# Notebook: a nanobody on the V11/F46 face of an HPr domain-containing protein

Target, a bacterial HPr domain-containing protein (possibly one domain of a longer chain): MQQVFVKFDDVDQVRNFVNVVNTVEANFELGSGRRIVDPKSILGVFALDLARPQRLVCDSDDSSMLEKISPFLVREKVG

Starting binder, a nanobody (VHH), numbered sequentially along the chain shown: EVQLVESGGGLVQAGGSLRLSCVASGITISNRLMAWYRQPPGNERDWVATITPYGTSYADSVKGRFTVSRDNAKNTLYLQMNSLEPEDTATYYCWDHSYDIWGQGTLVTVSS

In silico complex, binder last:
């Protein structure tokens, strides 16, 4: 099980993220606080508080998942 | 310069209705992800509603009572608030996802 934080700069990034997640054979949860959605559904992602970074949980230990989502990883928190 | 300016807040009795407006300048609001948030006095900011080209979404606490919409000709985002409750008292902000920009907020006070 892997956990990372992601944030999207615009609607196009959300679409690209959903497309990437759909190429991965694993179960995902995306969210913050009480709201958890399936990131394979674009409407699900838009129901989140997108002003904040979102926690992505993946039930696979395959490290290639991290490479696929690297464009969306929160990097700006490290100053 | 991109600006969002909220208006329409005020004092209203429980059970009443208000419509909030968010007028945008420097951007065209069509086909954008925009949202309403609210901050109750002394509490954290809460997500209220989102509008995208794909549809609209609402927090559970407002679903069925609030409706987000936009008028592209007036470059204005709306929040129609019906069946207001004292728990809806907050400063309401509109937000644009791509620019990560907020309005100054408009205060809604719901009295019992």
């Amino acid at each position: 099980m892997q956990q990372v934080f992601v944030k999207f700069d615009d609607v196009d990034q959300v679409r690209n993220f959903v497309n990437v997640v759909n190429t991965v054979e694993a179960n995902f949860e995306l969210g913050s606080g009480r709201r958890i959605v399936d990131p394979k559904s674009i409407l699900g992602v838009f129901a989140l508080d997108l002003a904040r970074p979102q926690r992505l949980v993946c039930d696979s230990d395959d490290s290639s998942m991290l490479e696929k989502i690297s464009p969306f990883l929160v990097r700006e928190k490290v100053g | 310069e991109v600006q969002l300016v909220e208006s329409g807040g005020g004092l209203v009795q429980a059970g009443g209705s208000l419509r909030l407006s968010c007028v945008a300048s420097g951007i065209t609001i069509s086909n954008r992800l925009m949202a309403w948030y609210r901050q109750p006095p002394g509490n954290e900011r809460d997500w209220v509603a989102t509008i995208t080209p794909y549809g609209t979404s609402y927090a559970d606490s407002v679903k069925g009572r609030f409706t987000v919409s936009r008028d592209n000709a007036k470059n204005t985002l709306y929040l129609q608030m019906n069946s207001l409750e004292p728990e809806d008292t907050a400063t309401y902000y509109c937000w644009d996802h791509s620019y990560d920009i907020w309005g100054q907020g408009t205060l809604v006070t719901v009295s019992s």

Every structure and every outcome below was computed by a model; nothing was measured. Whether any of these designs binds in reality is unknown.

The target's site combines a greasy patch with charged edges. V11, I42, L43, F46 and A47 lie in helices, L48 to A51 form a loop, and acidic D9 and D10 sit in another loop. R35, on a strand, adds a positive charge.

In the starting model, the binder's L33 (CDR1) packed against target V11 and F46, and its CDR2 covered I42, F46 and A47 through T52, Y54 and S57. In CDR3, W95 lay on L50 and A51, while H97 reached F8, D9 and D10. Framework residues framed the site: Y37 hydrogen-bonded to D49 and to the backbone of A51, W47 packed on A47 and D49, W102 packed on A51, and D60 formed a salt bridge with R35.

Each trial was built on the running best, which at first was the starting design.

## CDR2 over F46 and A47

Trial 1 combined T52V + Y58Q. Binder T52 had packed on target F46, and Y58 had made a hydrogen bond to R35 through its own backbone. The pair came out behind in the prediction, and the running best stayed in place. The model gave no reliable placement for the new side chains, so the contacts do not explain the result or divide the blame.

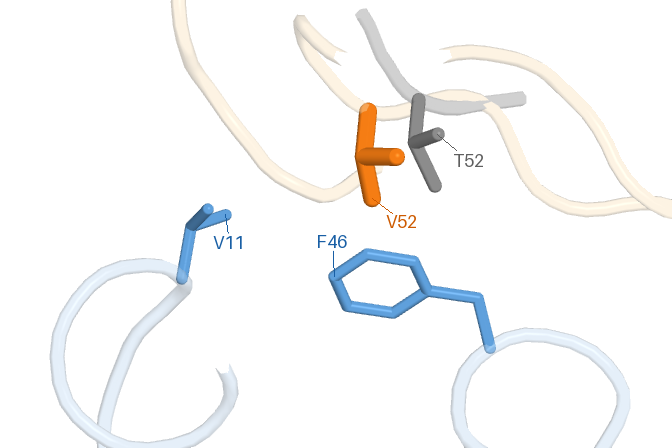
Close-up of T52V with target V11 and F46; the old side chain is gray, the new one orange and the target's residues blue. Dashes in these pictures mark polar contacts in a single prediction; only those that persist from model to model count as bonds in the text.

Trial 2 combined S57I + Y58W. S57 had rested against target A47, and Y58 again supplied its backbone hydrogen bond to R35. The modelled interface deteriorated, and the pair was dropped. No dependable pose emerged. Both new side chains are bulkier than the old ones, so crowding is a possible cause, though neither was tested alone.

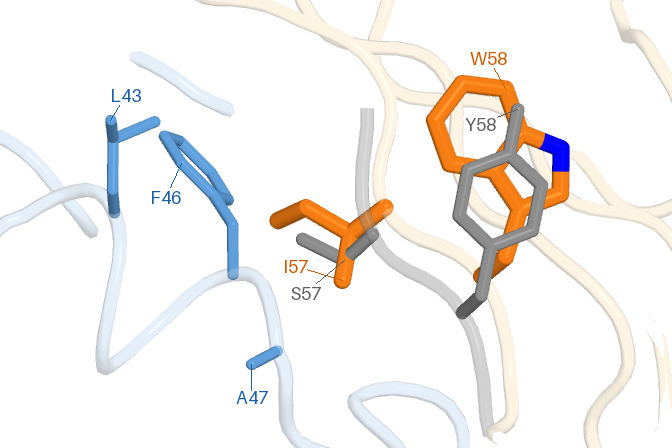
Close-up of S57I and Y58W with target L43, F46 and A47.

Trial 3 combined T52W + S98H. T52 packed on target F46, while S98, in CDR3, only grazed D9 and D10. This version was predicted to bind more weakly, and the running best was kept. The new contacts could not be read with confidence. Tryptophan is far larger than threonine and may not have fitted beside F46, but the histidine cannot be cleared.

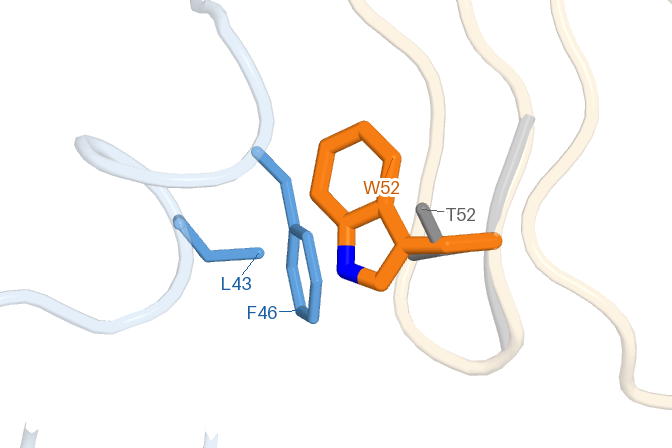
Close-up of T52W, laid onto the earlier design's pose, with target L43 and F46.

Trial 4 combined S57E + H97E, placing one new acid in CDR2 and one in CDR3. S57 had packed on target A47; H97 had packed on F8, D9 and D10 and hydrogen-bonded to the backbone of F8. Predicted affinity was about unchanged, and the pair was not carried forward. The binder had moved to a different pose, in which E57 packed on the target's K7, P53 and V74, and E97 contacted S32 and formed a salt bridge with R55. The acids probably found basic partners elsewhere, so this trial says little about the original site.

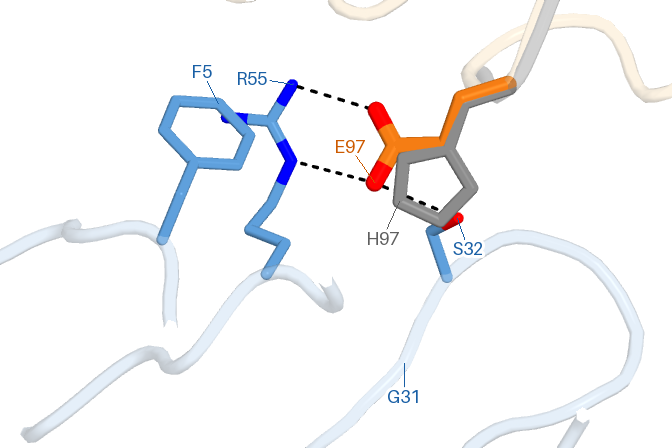
Close-up of H97E, with the old binder laid onto the new pose, and target F5, G31, S32 and R55.

Trial 5 made one substitution, T52A, at the residue packed on target F46. It came out behind in the prediction, and threonine stayed. Although the model offered no firm new pose, alanine is smaller and probably covered F46 less well.

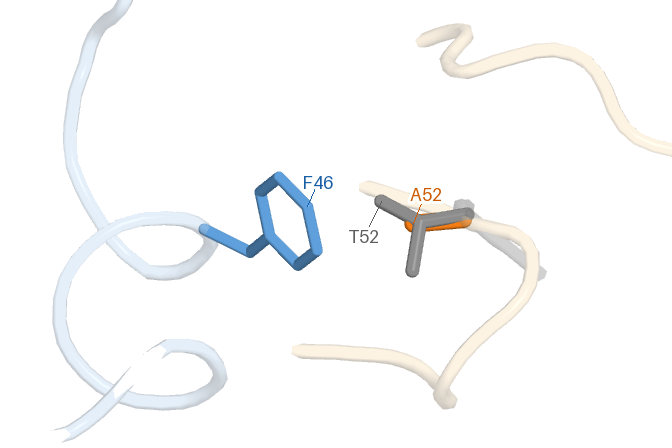
Close-up of T52A with target F46.

## CDR3 over L50 and A51

Trial 6 combined A59E + W95Y. A59, at the end of CDR2, had only brushed target R35, whereas W95 had packed on L50 and A51. The modelled interface improved, and both substitutions entered the running best. E59 made no steady contact, and Y95 kept A51 but not L50. Around them, binder H97 gave up F8 and gained L50, L33 exchanged V11 for D10, and the backbone of S98 hydrogen-bonded to the backbone of D9. Tyrosine's smaller ring may have allowed this rearrangement, but the gain belongs to the pair.

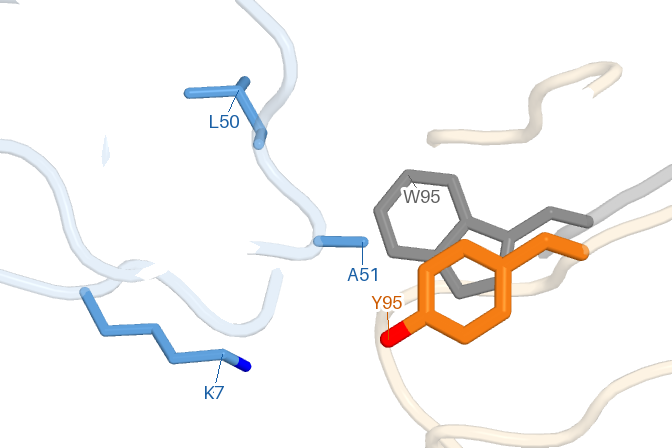
Close-up of W95Y with target K7, L50 and A51.

## CDR1 and CDR2 around V11 and F46

Trial 7 tested N31L in CDR1, where N31 made only slight contact with target V11. The prediction fell far behind, and the substitution was rejected. With no trustworthy pose and so little contact to lose, the contacts leave this large drop unexplained.

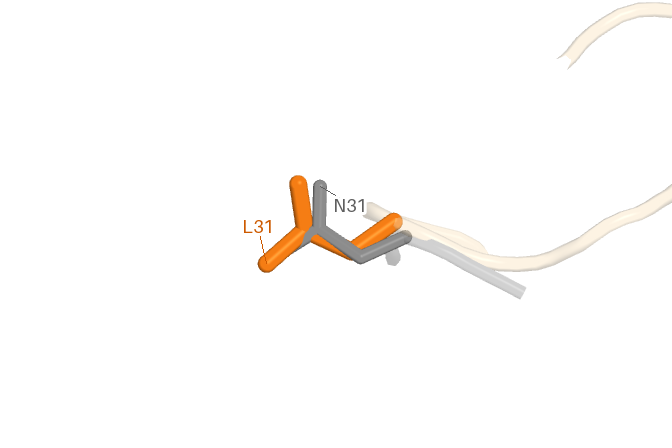
Close-up of N31L; no target residue is close enough to be drawn.

Trial 8 tested Y54K in CDR2. In the running best, Y54 packed on target V11, I42 and F46. The variant was predicted to bind much more weakly, so tyrosine stayed. The new pose was not reliable, but a likely reason is that lysine replaced an aromatic ring with a charged chain on a greasy patch.

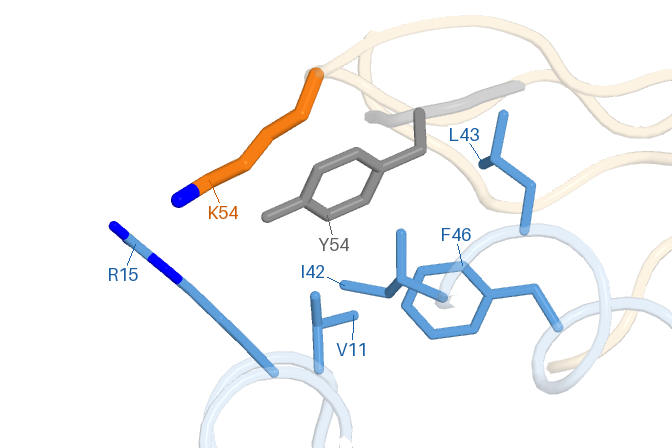
Close-up of Y54K with target V11, R15, I42, L43 and F46.

Trial 9 combined T50I + Y54R. T50 lightly touched target F46 and L48, and Y54 packed on V11, I42 and F46. Predicted affinity decreased sharply, and neither substitution was kept. The model settled on no clear arrangement. Arginine, like lysine, puts charge where the aromatic ring had been, which may account for much of the loss, though T50I could have contributed.

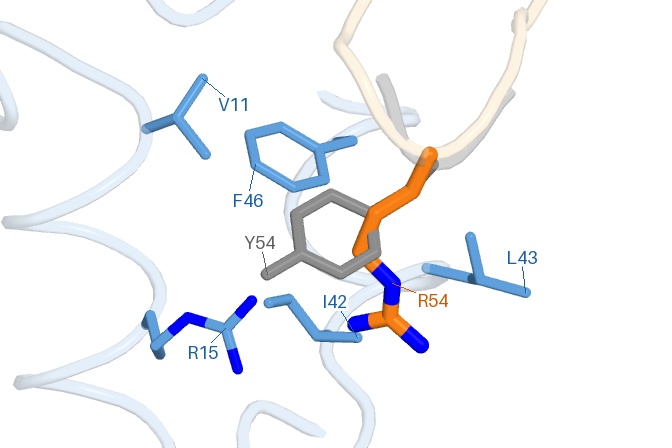
Close-up of Y54R, laid onto the earlier design's pose, with target V11, R15, I42, L43 and F46.

Trial 10 tested L33D in CDR1, where L33 packed on target D10 and F46. The modelled interface deteriorated badly, and leucine was retained. No pose could be trusted, but aspartate would exchange a greasy side chain for a negative charge close to acidic D10, a plausible source of repulsion.

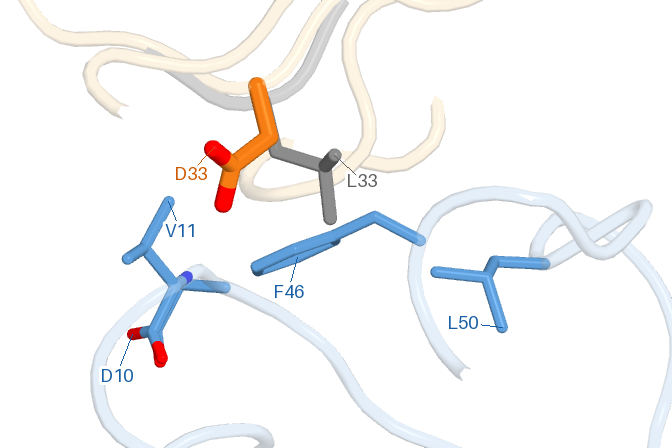
Close-up of L33D, laid onto the earlier design's pose, with target D10, V11, F46 and L50.

## CDR1 and CDR3 beside D9 and D10

Trial 11 combined L33M + S98K. L33 packed on target D10 and F46; S98 hydrogen-bonded to the backbone of D9 through both its side chain and its own backbone. The pair came out far ahead in the prediction and became the running best. M33 kept both of leucine's contacts and added L50. K98 kept the backbone-to-backbone hydrogen bond with D9 and gained a salt bridge with D10. A positive charge beside these acids is a sensible match, but the trial does not separate its effect from that of methionine.

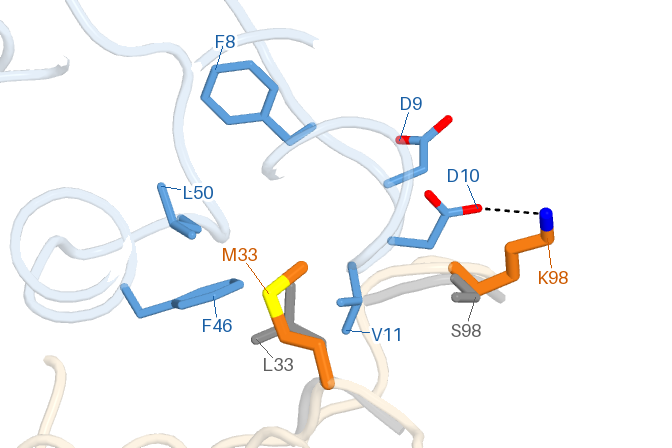
Close-up of L33M and S98K with target F8, D9, D10, V11, F46 and L50.

## CDR2 and its neighbours in CDR1

Trial 12 tested S57T, at the CDR2 residue packed on target A47. It was predicted to bind more tightly, and threonine was carried forward. T57 kept A47, added packing on F46, and hydrogen-bonded through its side chain to the backbone of F46. The extra methyl group probably helped it cover F46 while the hydroxyl remained available for polar contact.

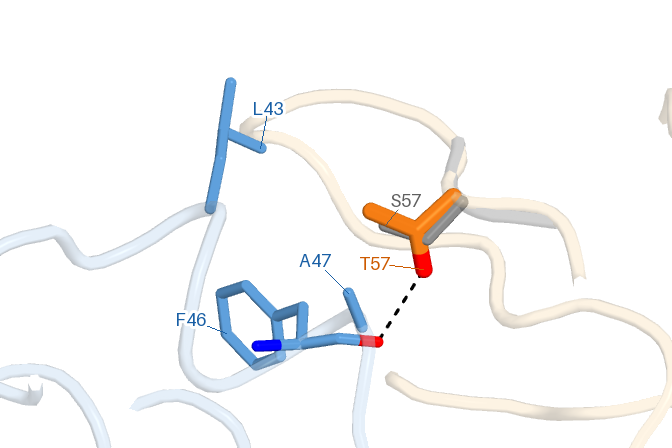
Close-up of S57T with target L43, F46 and A47.

Trial 13 tested Y54R alone, replacing the tyrosine packed on target V11, I42 and F46. The modelled interface became far worse, and the running best did not change. This time the contacts were readable: R54 kept only I42, and the salt bridge between binder K98 and target D10 also disappeared. The charged chain appears to have been a poor substitute for an aromatic ring on this greasy surface.

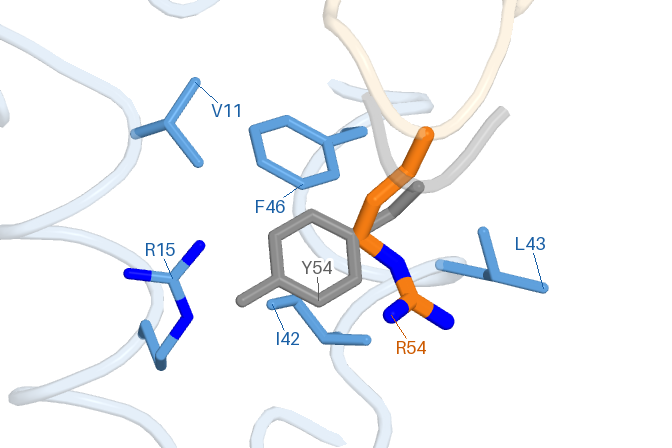
Close-up of Y54R with target V11, R15, I42, L43 and F46.

Trial 14 combined M33L + T57W. M33 packed on target D10, F46 and L50; T57 packed on F46 and A47 and hydrogen-bonded to the backbone of F46. The pair fell far behind in the prediction and was set aside. L33 retained all three of methionine's contacts. W57 packed on L43, F46 and A47, and its side chain now hydrogen-bonded to the backbone of L43. Binder R45 gained a backbone hydrogen bond to target R52, while binder P53 lost V11. So many contacts survived that they do not explain the size of the drop.

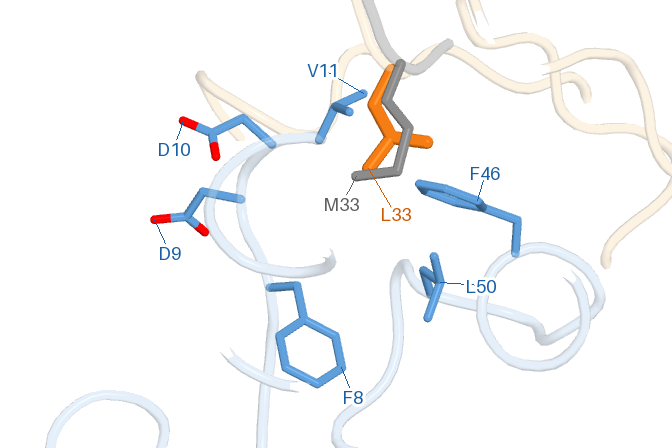
Close-up of M33L with target F8, D9, D10, V11, F46 and L50.

Trial 15 combined M33D + T52I. M33 packed on target D10, F46 and L50, and T52 packed on F46. Predicted affinity decreased greatly, and both original residues stayed. No convincing pose was found. Aspartate again placed a negative charge near D10, which may have been costly; the isoleucine's share is unknown.

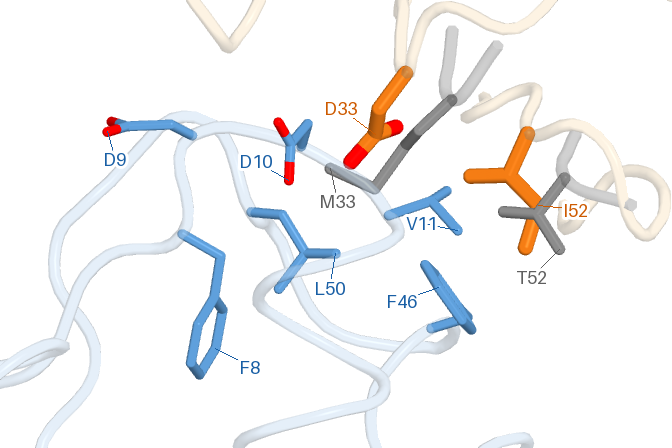
Close-up of M33D and T52I with target F8, D9, D10, V11, F46 and L50.

Trial 16 combined R32K + Y58D. R32, in CDR1, only skimmed target V11, and Y58 no longer had a steady target contact in the running best. The prediction was essentially level, and the pair was not adopted. K32 still skimmed V11, and D58 made no steady contact. With so little interface involved before or after, a small effect is unsurprising.

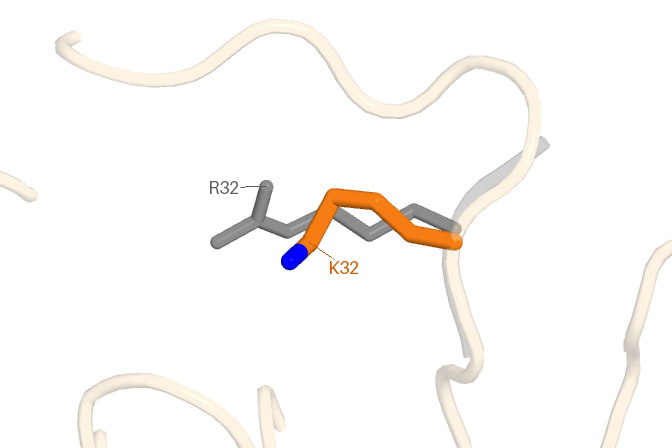
Close-up of R32K; no target residue is close enough to be drawn.

Trial 17 combined M33D + P53W. M33 packed on target D10, F46 and L50, while binder P53 packed on V11. The pair was predicted to bind far more weakly, and the running best stood. The model gave no secure placement for either new side chain. Acid beside D10 is again a likely contributor, but tryptophan at 53 was never tested apart from it.

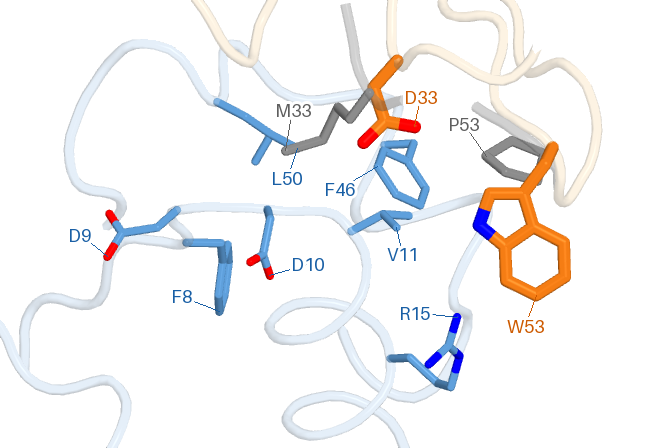
Close-up of M33D and P53W with target F8, D9, D10, V11, R15, F46 and L50.

The overall best was therefore the design reached in trial 12, carrying L33M + S57T + A59E + W95Y + S98K. It was predicted to bind far more tightly than the starting design.

Final binder: EVQLVESGGGLVQAGGSLRLSCVASGITISNRMMAWYRQPPGNERDWVATITPYGTTYEDSVKGRFTVSRDNAKNTLYLQMNSLEPEDTATYYCYDHKYDIWGQGTLVTVSS

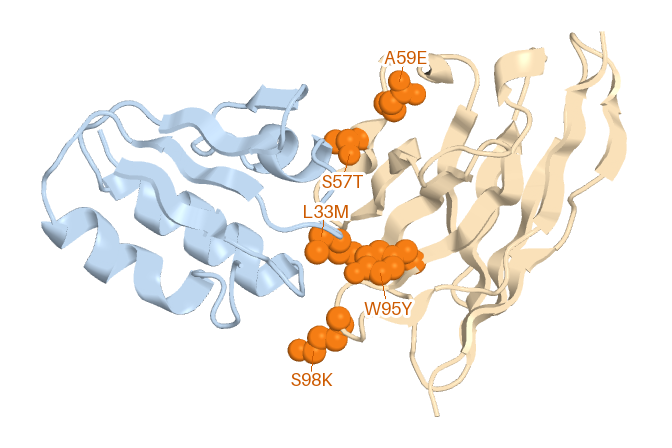
The whole final complex, with the target pale blue, the binder pale orange, and the side chains that differ from the start shown as orange spheres.

## What this target wants from a binder

The predictions favor a greasy, well-fitted centre with charge kept to the edges. At position 54, they favor tyrosine over V11, I42 and F46; lysine and arginine each fared far worse there alone. Position 33 favors an uncharged, greasy side chain near F46 and L50. Aspartate failed badly in every trial, once by itself, while methionine's advantage over leucine was never isolated.

Around F46 and A47, modest size seems to matter. Threonine at 57 improved on serine by itself, while isoleucine and tryptophan there appeared only in pairs that lost. At 52, threonine outperformed alanine directly; valine, isoleucine and tryptophan also lost, but always with a partner.

Beside D9 and D10, the predictions favor a positive charge such as K98, with the caution that it arrived together with M33. Tyrosine at 95 is favored over A51, though its gain is shared with E59. Y37, W47, D60 and W102 kept their contacts from start to finish and were never varied, so they are best left in place, with D60 answering R35. The main things to avoid are acid near D10, charge on the V11/F46 patch, and a leucine at 31, whose large predicted penalty remains unexplained.